Exposed β-strands that mix greasy side chains with long, positively charged ones pose an awkward problem: a binder has to cover nonpolar surface without stranding charges or backbone groups away from water. Such a site, on a DUF2147 domain-containing protein from Rhodobacterales, was the target of an antibody Fv.

Target sequence: MLALPVQADVVHGVWQTQPDDKGQIGHVRISDCGAALCGTIVRAYDKTGNEITTKNVGKQIVSKMTPTAGGAYEGRVLVPKFNRSLNGKMEVKGKRLKISGCLLGICNSRTWIRVN

Starting Fv: VH: EVKLQESGPGLVAPSQSLSITCTVSGFSLTSYSVNWVRQPPGKGLEWLGMIEYDGDTYYNSALKSRLSISKDNSKSQVFLKMNSLQTDDTARYYCARDAEKEGSGVLLYWGQGTSVTVSS VL: DIELTQSPASLAVSLGQRATISCRASKSLSDEFNTYLFWYQQKPGQPPKLLIYLASYRLSGVPDRFWGSGSGTDFTLNIHPVEEEDAATYYCQHTGDVPYTFGAGTKLEIK

A model of the two together, with the target as the first chain:
């Protein structure tokens, strides 16, 4: 049994979100939080690529992520726009991280790109 | 099967307090959130608030100062209390189980409601 | 608070025809994952009953003559063909932010 498998370490790092409706993106750091994984917005950028300060920087938007079968994770995703927690999933495929939010069995996803 | 049933005083004088009990069966209050909604006669629905599986509460901001939701998990009961009643608080009061463990506000199972009249 | 404006307040539709009910939100109800708009049916003397979730998904057991559409701020509930048992009041509700307000309702009558 691998207590700290390579899969958990692969998801660690900084990921770039997809642009929002204003063209803004975020950098989310995924790291350990107790026995689970969490993700915090550490930087934000406007549509021209300039770093900006927003109320969302510092917010934990991924939490309680624990491994599931098939190399994915399940936990919680916080939607800052509505301060709403959803059942969440994430899965790493190379430099891409698929982030899903689920409600009533309906899941929709976004793809984040590894920064480092 | 999931069931919810409201029990309240029926008639209450203005300025008094309202207490309504929602008794549930077919699910555990430690597994699902419960919401309160009211409907004045001939009018629409007004969301009042909710209590989540873990006891966290959320309220309609217009009513927050006089509204309180609590529960007793072991008795399968959720309580709505409202102070300083006025005649426009006359309504049918419903409790409803949330569709999700963490409160979503999506109301899948409803009680039949209990009628409350505020009148002198 | 997010306001929901339903229109029309009432409508009368002939059996077999289409009923279209509108709900407009004062702020977008969509985020990167979902659209938080729901439709309920309420018949006289009964509690409301969930029909449509996340703007367009029918709850199990709801006939396919009911369908919802829309995103952002503009939503519709369609009923086609309208049947006698569809006479009811229909409410939209959002769960974008607390309070989870309802629209004022649309009363559907069968001509």
């Amino acid at each position: 049994m691998l207590a700290l498998p390579v899969q958990a370490d692969v998801v660690h790092g900084v990921w770039q979100t997809q642009p929002d409706d204003k063209g803004q993106i975020g950098h989310v750091r995924i790291s350990d939080c107790g026995a689970a994984l969490c993700g915090t917005i550490v930087r934000a950028y406007d549509k021209t690529g300039n770093e900006i300060t927003t109320k969302n920087v510092g917010k934990q938007i991924v939490s309680k992520m624990t491994p599931t079968a098939g190399g994915a994770y399940e936990g919680r995703v916080l939607v800052p726009k509505f301060n709403r927690s959803l059942n969440g999933k994430m899965e790493v495929k190379g430099k891409r991280l698929k982030i899903s939010g689920c409600l009533l069995g309906i899941c929709n996803s976004r793809t984040w790109i590894r920064v480092n | 099967e999931v069931k919810l049933q409201e029990s309240g005083p029926g008639l209450v004088a203005p300025s008094q307090s309202l207490s309504i009990t929602c008794t549930v069966s077919g699910f555990s209050l430690t597994s699902y959130s419960v919401n309160w909604v009211r409907q004045p006669p001939g009018k629409g629905l007004e969301w009042l608030g909710m209590i989540e599986y873990d006891g966290d509460t959320y309220y309609n901001s217009a009513l927050k100062s006089r509204l309180s939701i609590s529960k007793d998990n072991s008795k399968s009961q959720v309580f709505l209390k409202m102070n300083s009643l006025q005649t426009d608080d006359t309504a049918r009061y419903y409790c409803a189980r949330d569709a999700e463990k963490e409160g979503s506000g999506v109301l899948l199972y409803w009680g039949q409601g209990t009628s409350v009249t505020v009148s002198s | 608070d997010i306001e929901l404006t339903q229109s029309p307040a009432s409508l009368a539709v002939s059996l077999g025809q289409r009923a279209t009910i509108s709900c407009r939100a004062s702020k977008s109800l969509s985020d990167e994952f979902n659209t938080y708009l729901f439709w309920y049916q309420q018949k006289p003397g009964q509690p409301p009953k969930l029909l449509i979730y996340l703007a367009s998904y029918r709850l199990s057991g709801v006939p396919d003559r009911f369908w919802g559409s829309g995103s952002g701020t503009d939503f519709t509930l369609n009923i086609h063909p309208v049947e006698e048992e569809d006479a009811a009041t229909y409410y939209c509700q959002h769960t974008g932010d607390v309070p989870y307000t309802f629209g004022a309702g649309t009363k559907l009558e069968i001509k």

Residues are numbered sequentially along each chain, not by an antibody convention. Every structure here was predicted, and every verdict on binding was inferred from those models without measurement. Each mutant was built on and compared with the best design so far, the incumbent.

At the start, light-chain Phe33 in CDR-L1 lay across the target's strands, while CDR-L2 and CDR-H3 gathered around target Leu103, Leu104 and Ile106.

The modeled complex suggested that heavy-chain Glu102Ser with light-chain Asp31Glu left binding about unchanged. The serine traded a salt bridge with target Arg76 for hydrogen bonds to target Asn87, and heavy-chain Asp54 took over the arginine, perhaps compensating. Light-chain Glu31 touched target Val79 and Phe82 as aspartate had. The starting design remained the incumbent.

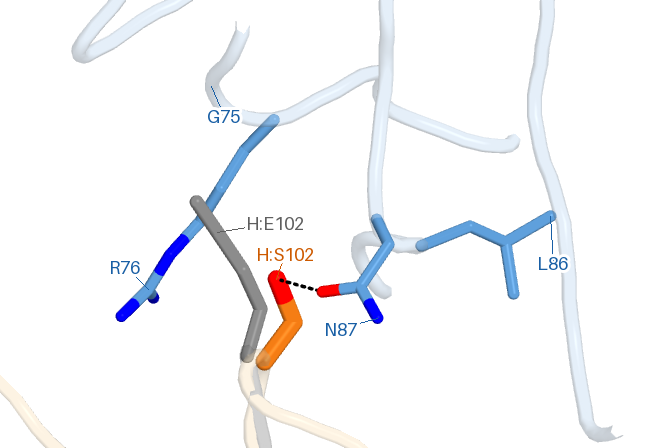
Heavy-chain Glu102Ser near target Arg76 and Asn87, with the old binder laid onto the new pose (old side chain gray, new orange, target residues blue). Throughout, dashed lines are the polar contacts of just the one model drawn; only those that persist from model to model count as bonds in the text.

The binder was changed by light-chain Glu32Ile/Phe33Trp, and predicted binding suffered. The isoleucine kept a backbone hydrogen bond to target Arg110 but no longer lay against it. The tryptophan lost phenylalanine's contacts with target Val79, Asn108 and Ser109, suggesting a poorer fit, though either replacement could have been responsible.

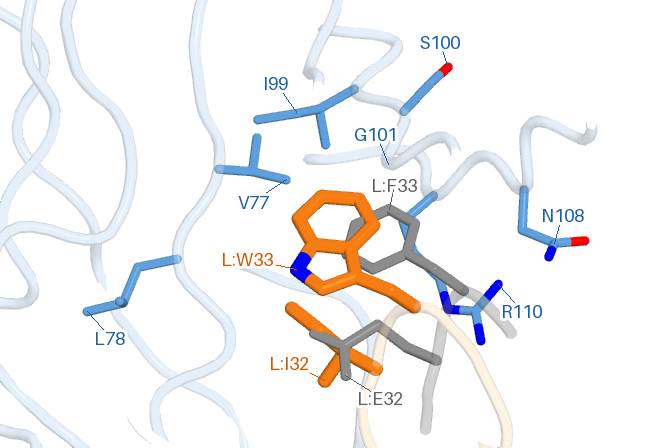
Light-chain Glu32Ile/Phe33Trp with target Val77, Ile99, Asn108 and Arg110.

The light-chain Asp31Glu/Tyr57Phe mutant probably bound worse, according to the model. Both positions kept their target partners, Val79 and Phe82 for the acid and Ile106 for the ring, so their contacts did not explain the decline. Elsewhere, heavy-chain Glu100 lost its hydrogen bond to target Asn87.

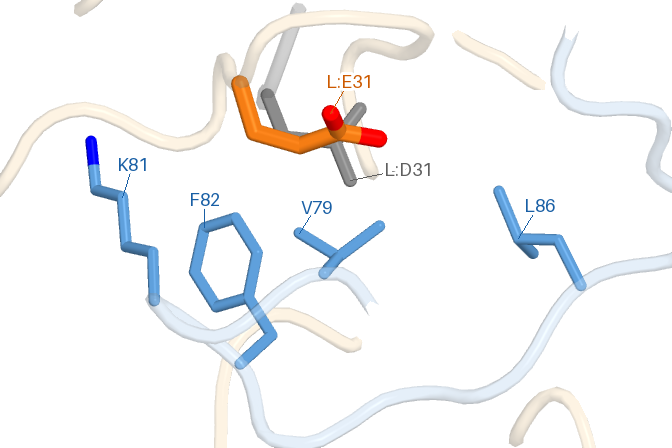
Light-chain Asp31Glu beside target Val79, Lys81 and Phe82.

Light-chain Asn34Ser/Leu54Tyr seemed to hurt predicted binding badly. The asparagine had hydrogen-bonded to target Asn108, and the leucine had rested against target Leu103 and Ile106. The mutant could not be placed reliably on the target, leaving no new contacts to interpret.

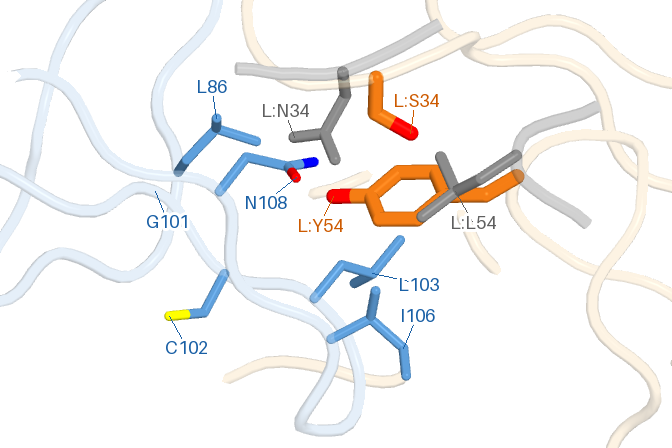
Light-chain Asn34Ser/Leu54Tyr with target Leu103, Ile106 and Asn108.

Light-chain Ser30Gly/Tyr57Lys amounted to a predicted downgrade. Glycine preserved the hydrogen bond to target Lys81, which required only the binder's backbone. The new lysine, however, found no stable partner where tyrosine had covered target Ile106. Losing that cover was the likelier cause, although it was not tested alone.

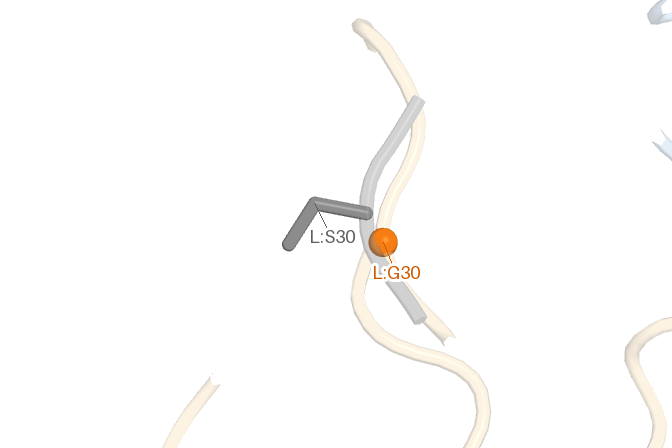
Light-chain Ser30Gly, with no target residue near enough to draw.

Modeling suggested that light-chain Phe33Ser/Leu54Tyr greatly loosened binding, and no dependable complex emerged. Serine could hardly have filled the space that phenylalanine occupied against target Val79, Ile99 and Gly101. Yet the tyrosine had also appeared in the earlier collapse, so the missing ring could not take sole blame.

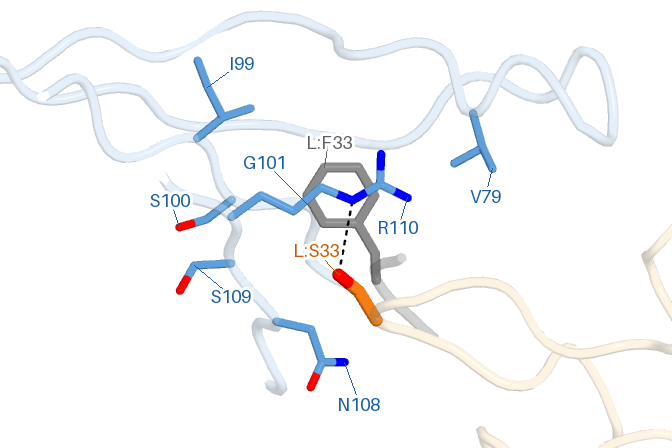
Light-chain Phe33Ser with target Val79, Ile99, Gly101 and Asn108.

Light-chain Leu54Arg was introduced alone, with no net effect on computed binding. Arginine still leaned on target Leu103 and exchanged packing against target Ile106 for a hydrogen bond to its backbone. Its flexible hydrocarbon stem may have stood in for part of the leucine. The replacement was not kept.

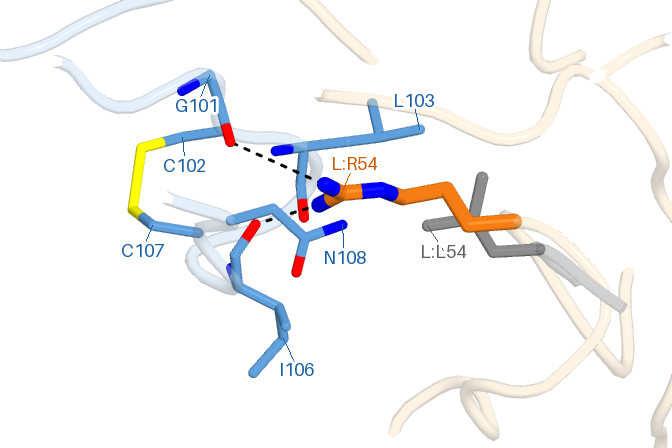
Light-chain Leu54Arg beside target Leu103 and Ile106.

The light-chain Gly96Tyr mutant was predicted to bind worse. Glycine in CDR-L3 had only grazed target Phe82 and Arg84, whereas tyrosine pressed against the former and made a backbone hydrogen bond to the latter. But light-chain Tyr36 lost target Phe82, and light-chain Thr95 and Ser30 lost hydrogen bonds to target Arg84 and Lys81, respectively. The new ring apparently gained its contacts at its neighbors' expense.

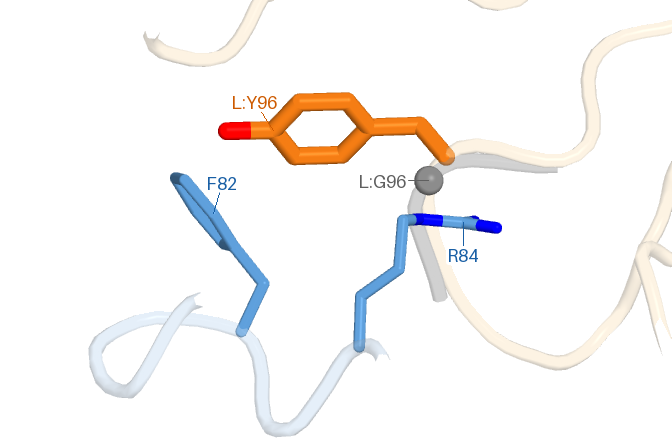
Light-chain Gly96Tyr with target Phe82 and Arg84.

Light-chain Tyr53Lys counted as a predicted upgrade and gave a new incumbent. At this framework position, lysine retained tyrosine's contacts with target Leu104 and Ile106 and added a hydrogen bond to the Leu104 backbone. Light-chain Phe38 also came against that leucine. Lysine plausibly suited the spot because its methylene groups can line nonpolar side chains while its amine reaches a carbonyl.

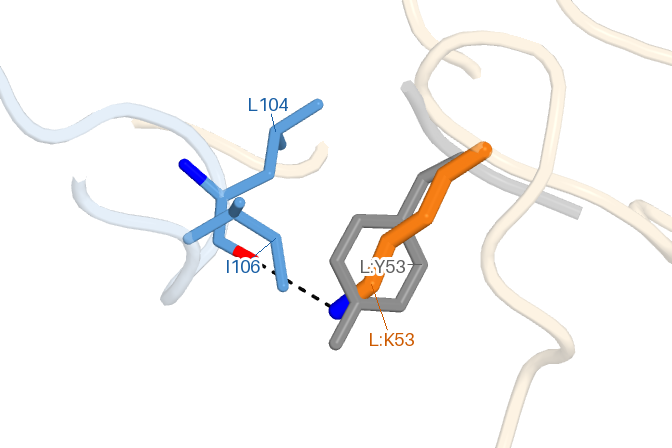
Light-chain Tyr53Lys with target Leu104 and Ile106.

Against this incumbent, the model suggested that heavy-chain Ala99Arg with light-chain Leu54Met loosened binding sharply. Arginine lay against target Leu104, which alanine had merely brushed, while methionine held target Leu103 and Ile106 but let go of Leu104. Crowding a charge against a nonpolar residue may have been costly, but the two replacements were not separated.

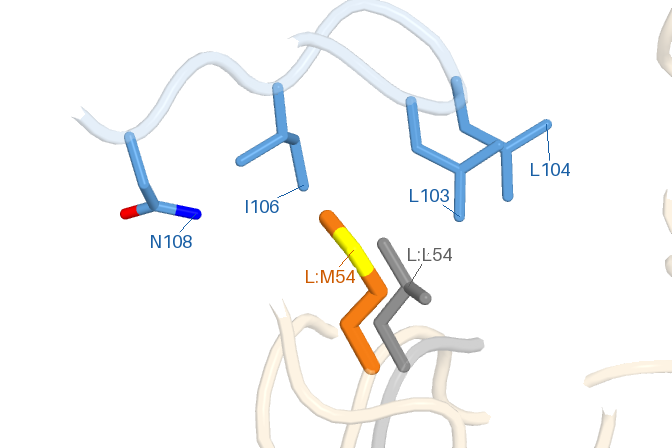
Light-chain Leu54Met near target Leu103, Leu104 and Ile106.

The incumbent was changed by light-chain Tyr36Glu, and a predicted impairment followed. Tyrosine had spanned target Phe82, Arg84 and Leu103. Glutamate kept the phenylalanine contact and formed a salt bridge with the arginine, but lost the leucine. Charged groups must shed water to pair, so the bridge probably repaid less than the ring had provided.

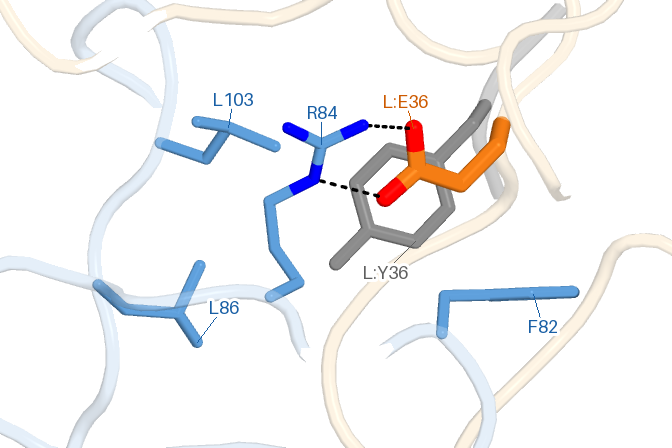
Light-chain Tyr36Glu with target Phe82, Arg84 and Leu103.

The light-chain Tyr36Asp mutant probably bound worse too, judging by its model. The shorter acid also paired with target Arg84 but gave up all of tyrosine's packing. Together, the two acids suggested that covering this patch mattered more than matching its charge.

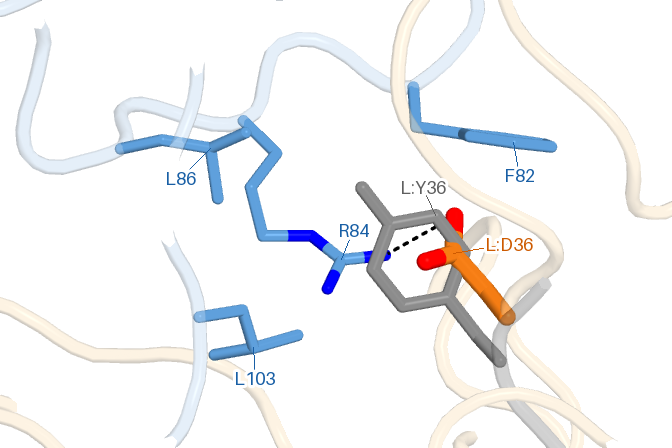
Light-chain Tyr36Asp with target Phe82, Arg84 and Leu103.

Light-chain Asn34Lys seemed to do little to predicted binding and was not retained. The incumbent's asparagine only skimmed the surface, whereas lysine lay along target Cys102 and Leu103 and hydrogen-bonded to target Asn108 and the Ile106 backbone. Meanwhile, light-chain Phe33 lost its own backbone hydrogen bond to target Asn108, possibly canceling the gain.

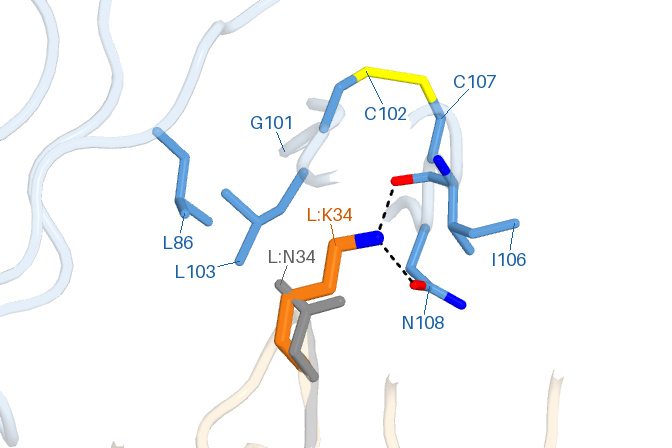
Light-chain Asn34Lys among target Cys102, Leu103, Ile106 and Asn108.

Light-chain Asp31Pro/Phe33Arg represented a steep predicted downgrade, with no trustworthy bound arrangement. The aspartate had touched target Val79 and Phe82, and the phenylalanine had occupied a largely nonpolar patch. Proline might have distorted the loop, arginine might have been too polar for the patch, or both.

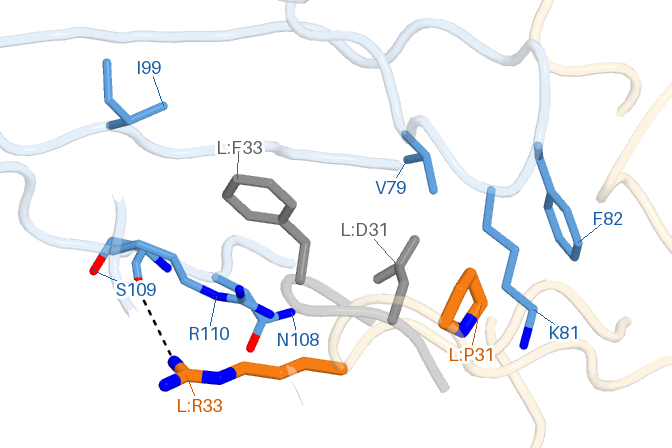
Light-chain Asp31Pro/Phe33Arg with target Val79, Phe82, Ile99 and Arg110.

The modeled complex suggested that heavy-chain Ala99Leu tightened binding, and this replacement joined light-chain Tyr53Lys in the incumbent. Leucine turned alanine's glancing contact with target Leu104 into proper packing. Arginine had reached the same residue, so the benefit plausibly came from added reach without added charge. Farther away, light-chain Ser28 gained hydrogen bonds to target Lys81, and light-chain Asp31 shifted from target Phe82 to that lysine.

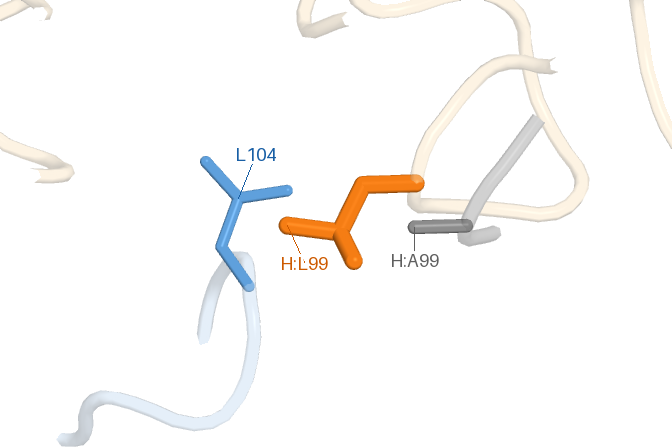
Heavy-chain Ala99Leu beside target Leu104.

The updated incumbent was changed by light-chain Leu54Tyr alone, and predicted binding was severely impaired. Leucine had sat against target Leu104 and Ile106, but with tyrosine the model found no reliable placement. Since flexible arginine had been tolerated, a broad, rigid ring was probably the difficulty. This replacement could also have sufficed to sink both earlier double mutants that contained it.

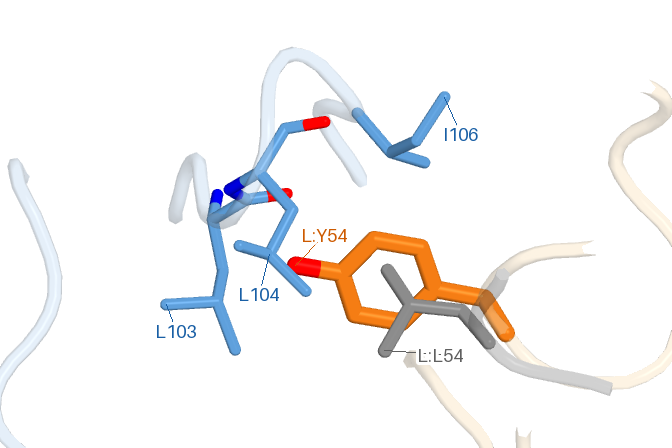
Light-chain Leu54Tyr, laid onto the earlier design's pose, with target Leu103, Leu104 and Ile106.

The light-chain Ser30Asp/Asn34Phe mutant was predicted to bind better, and both replacements were kept. Aspartate simply maintained the backbone hydrogen bond to target Lys81, though its charge may have complemented that lysine. Where asparagine had touched target Leu103 and hydrogen-bonded to target Asn108, phenylalanine spread over target Leu86, Gly101, Cys102, Leu103, Ile106 and Asn108. That wider cover offered a plausible explanation, but neither replacement was tested alone.

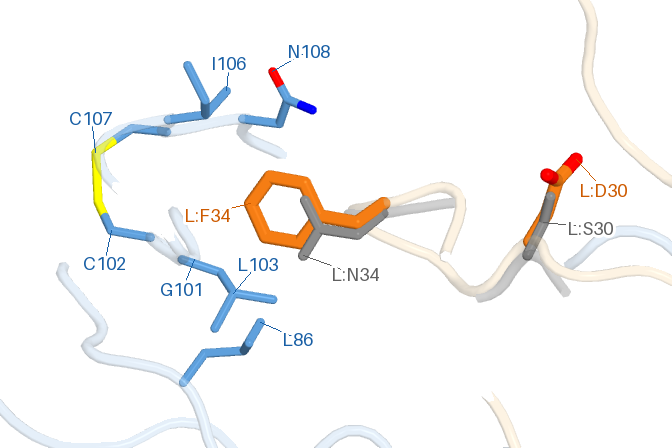
Light-chain Ser30Asp/Asn34Phe with target Leu86, Leu103, Ile106 and Asn108.

This was the best design overall, with far better predicted binding than the start. It carried heavy-chain Ala99Leu and light-chain Ser30Asp/Asn34Phe/Tyr53Lys.

Final Fv: VH: EVKLQESGPGLVAPSQSLSITCTVSGFSLTSYSVNWVRQPPGKGLEWLGMIEYDGDTYYNSALKSRLSISKDNSKSQVFLKMNSLQTDDTARYYCARDLEKEGSGVLLYWGQGTSVTVSS VL: DIELTQSPASLAVSLGQRATISCRASKSLDDEFFTYLFWYQQKPGQPPKLLIKLASYRLSGVPDRFWGSGSGTDFTLNIHPVEEEDAATYYCQHTGDVPYTFGAGTKLEIK

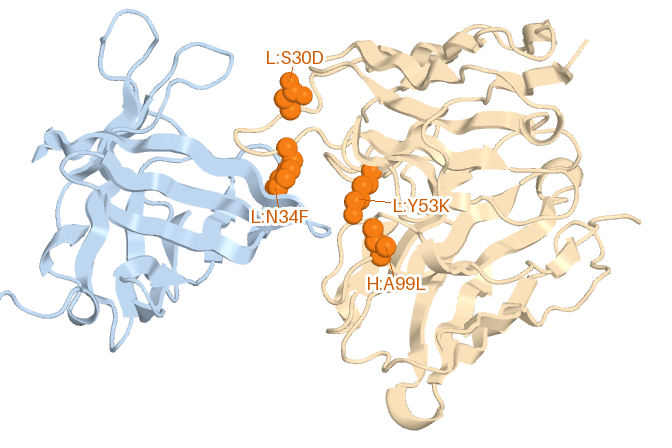
The whole final complex, target pale blue and binder pale orange, with side chains that differ from the start as orange spheres.

For this target, the predictions favored an aromatic CDR-L1: light-chain Phe33 and Phe34 over the strands around target Leu86 and Gly101, and light-chain Tyr36 across target Phe82, Arg84 and Leu103. Around target Leu104 and Ile106, they favored leucines at heavy-chain 99 and light-chain 54, tyrosine at light-chain 57, and a lysine at light-chain 53 that could both pack and bond to the backbone. Hydrogen bonds to target Lys81, Arg84 and Arg110 completed the modeled interface.

The clearest things to avoid in the light chain were tyrosine at 54 or 96 and an acid at 36. Replacing light-chain Phe33 or Tyr57, or putting arginine at heavy-chain 99, also accompanied predicted losses, though only in double mutants. Overall, the models favored extending nonpolar cover while preserving the packing already present, and did not reward trading a ring for a salt bridge.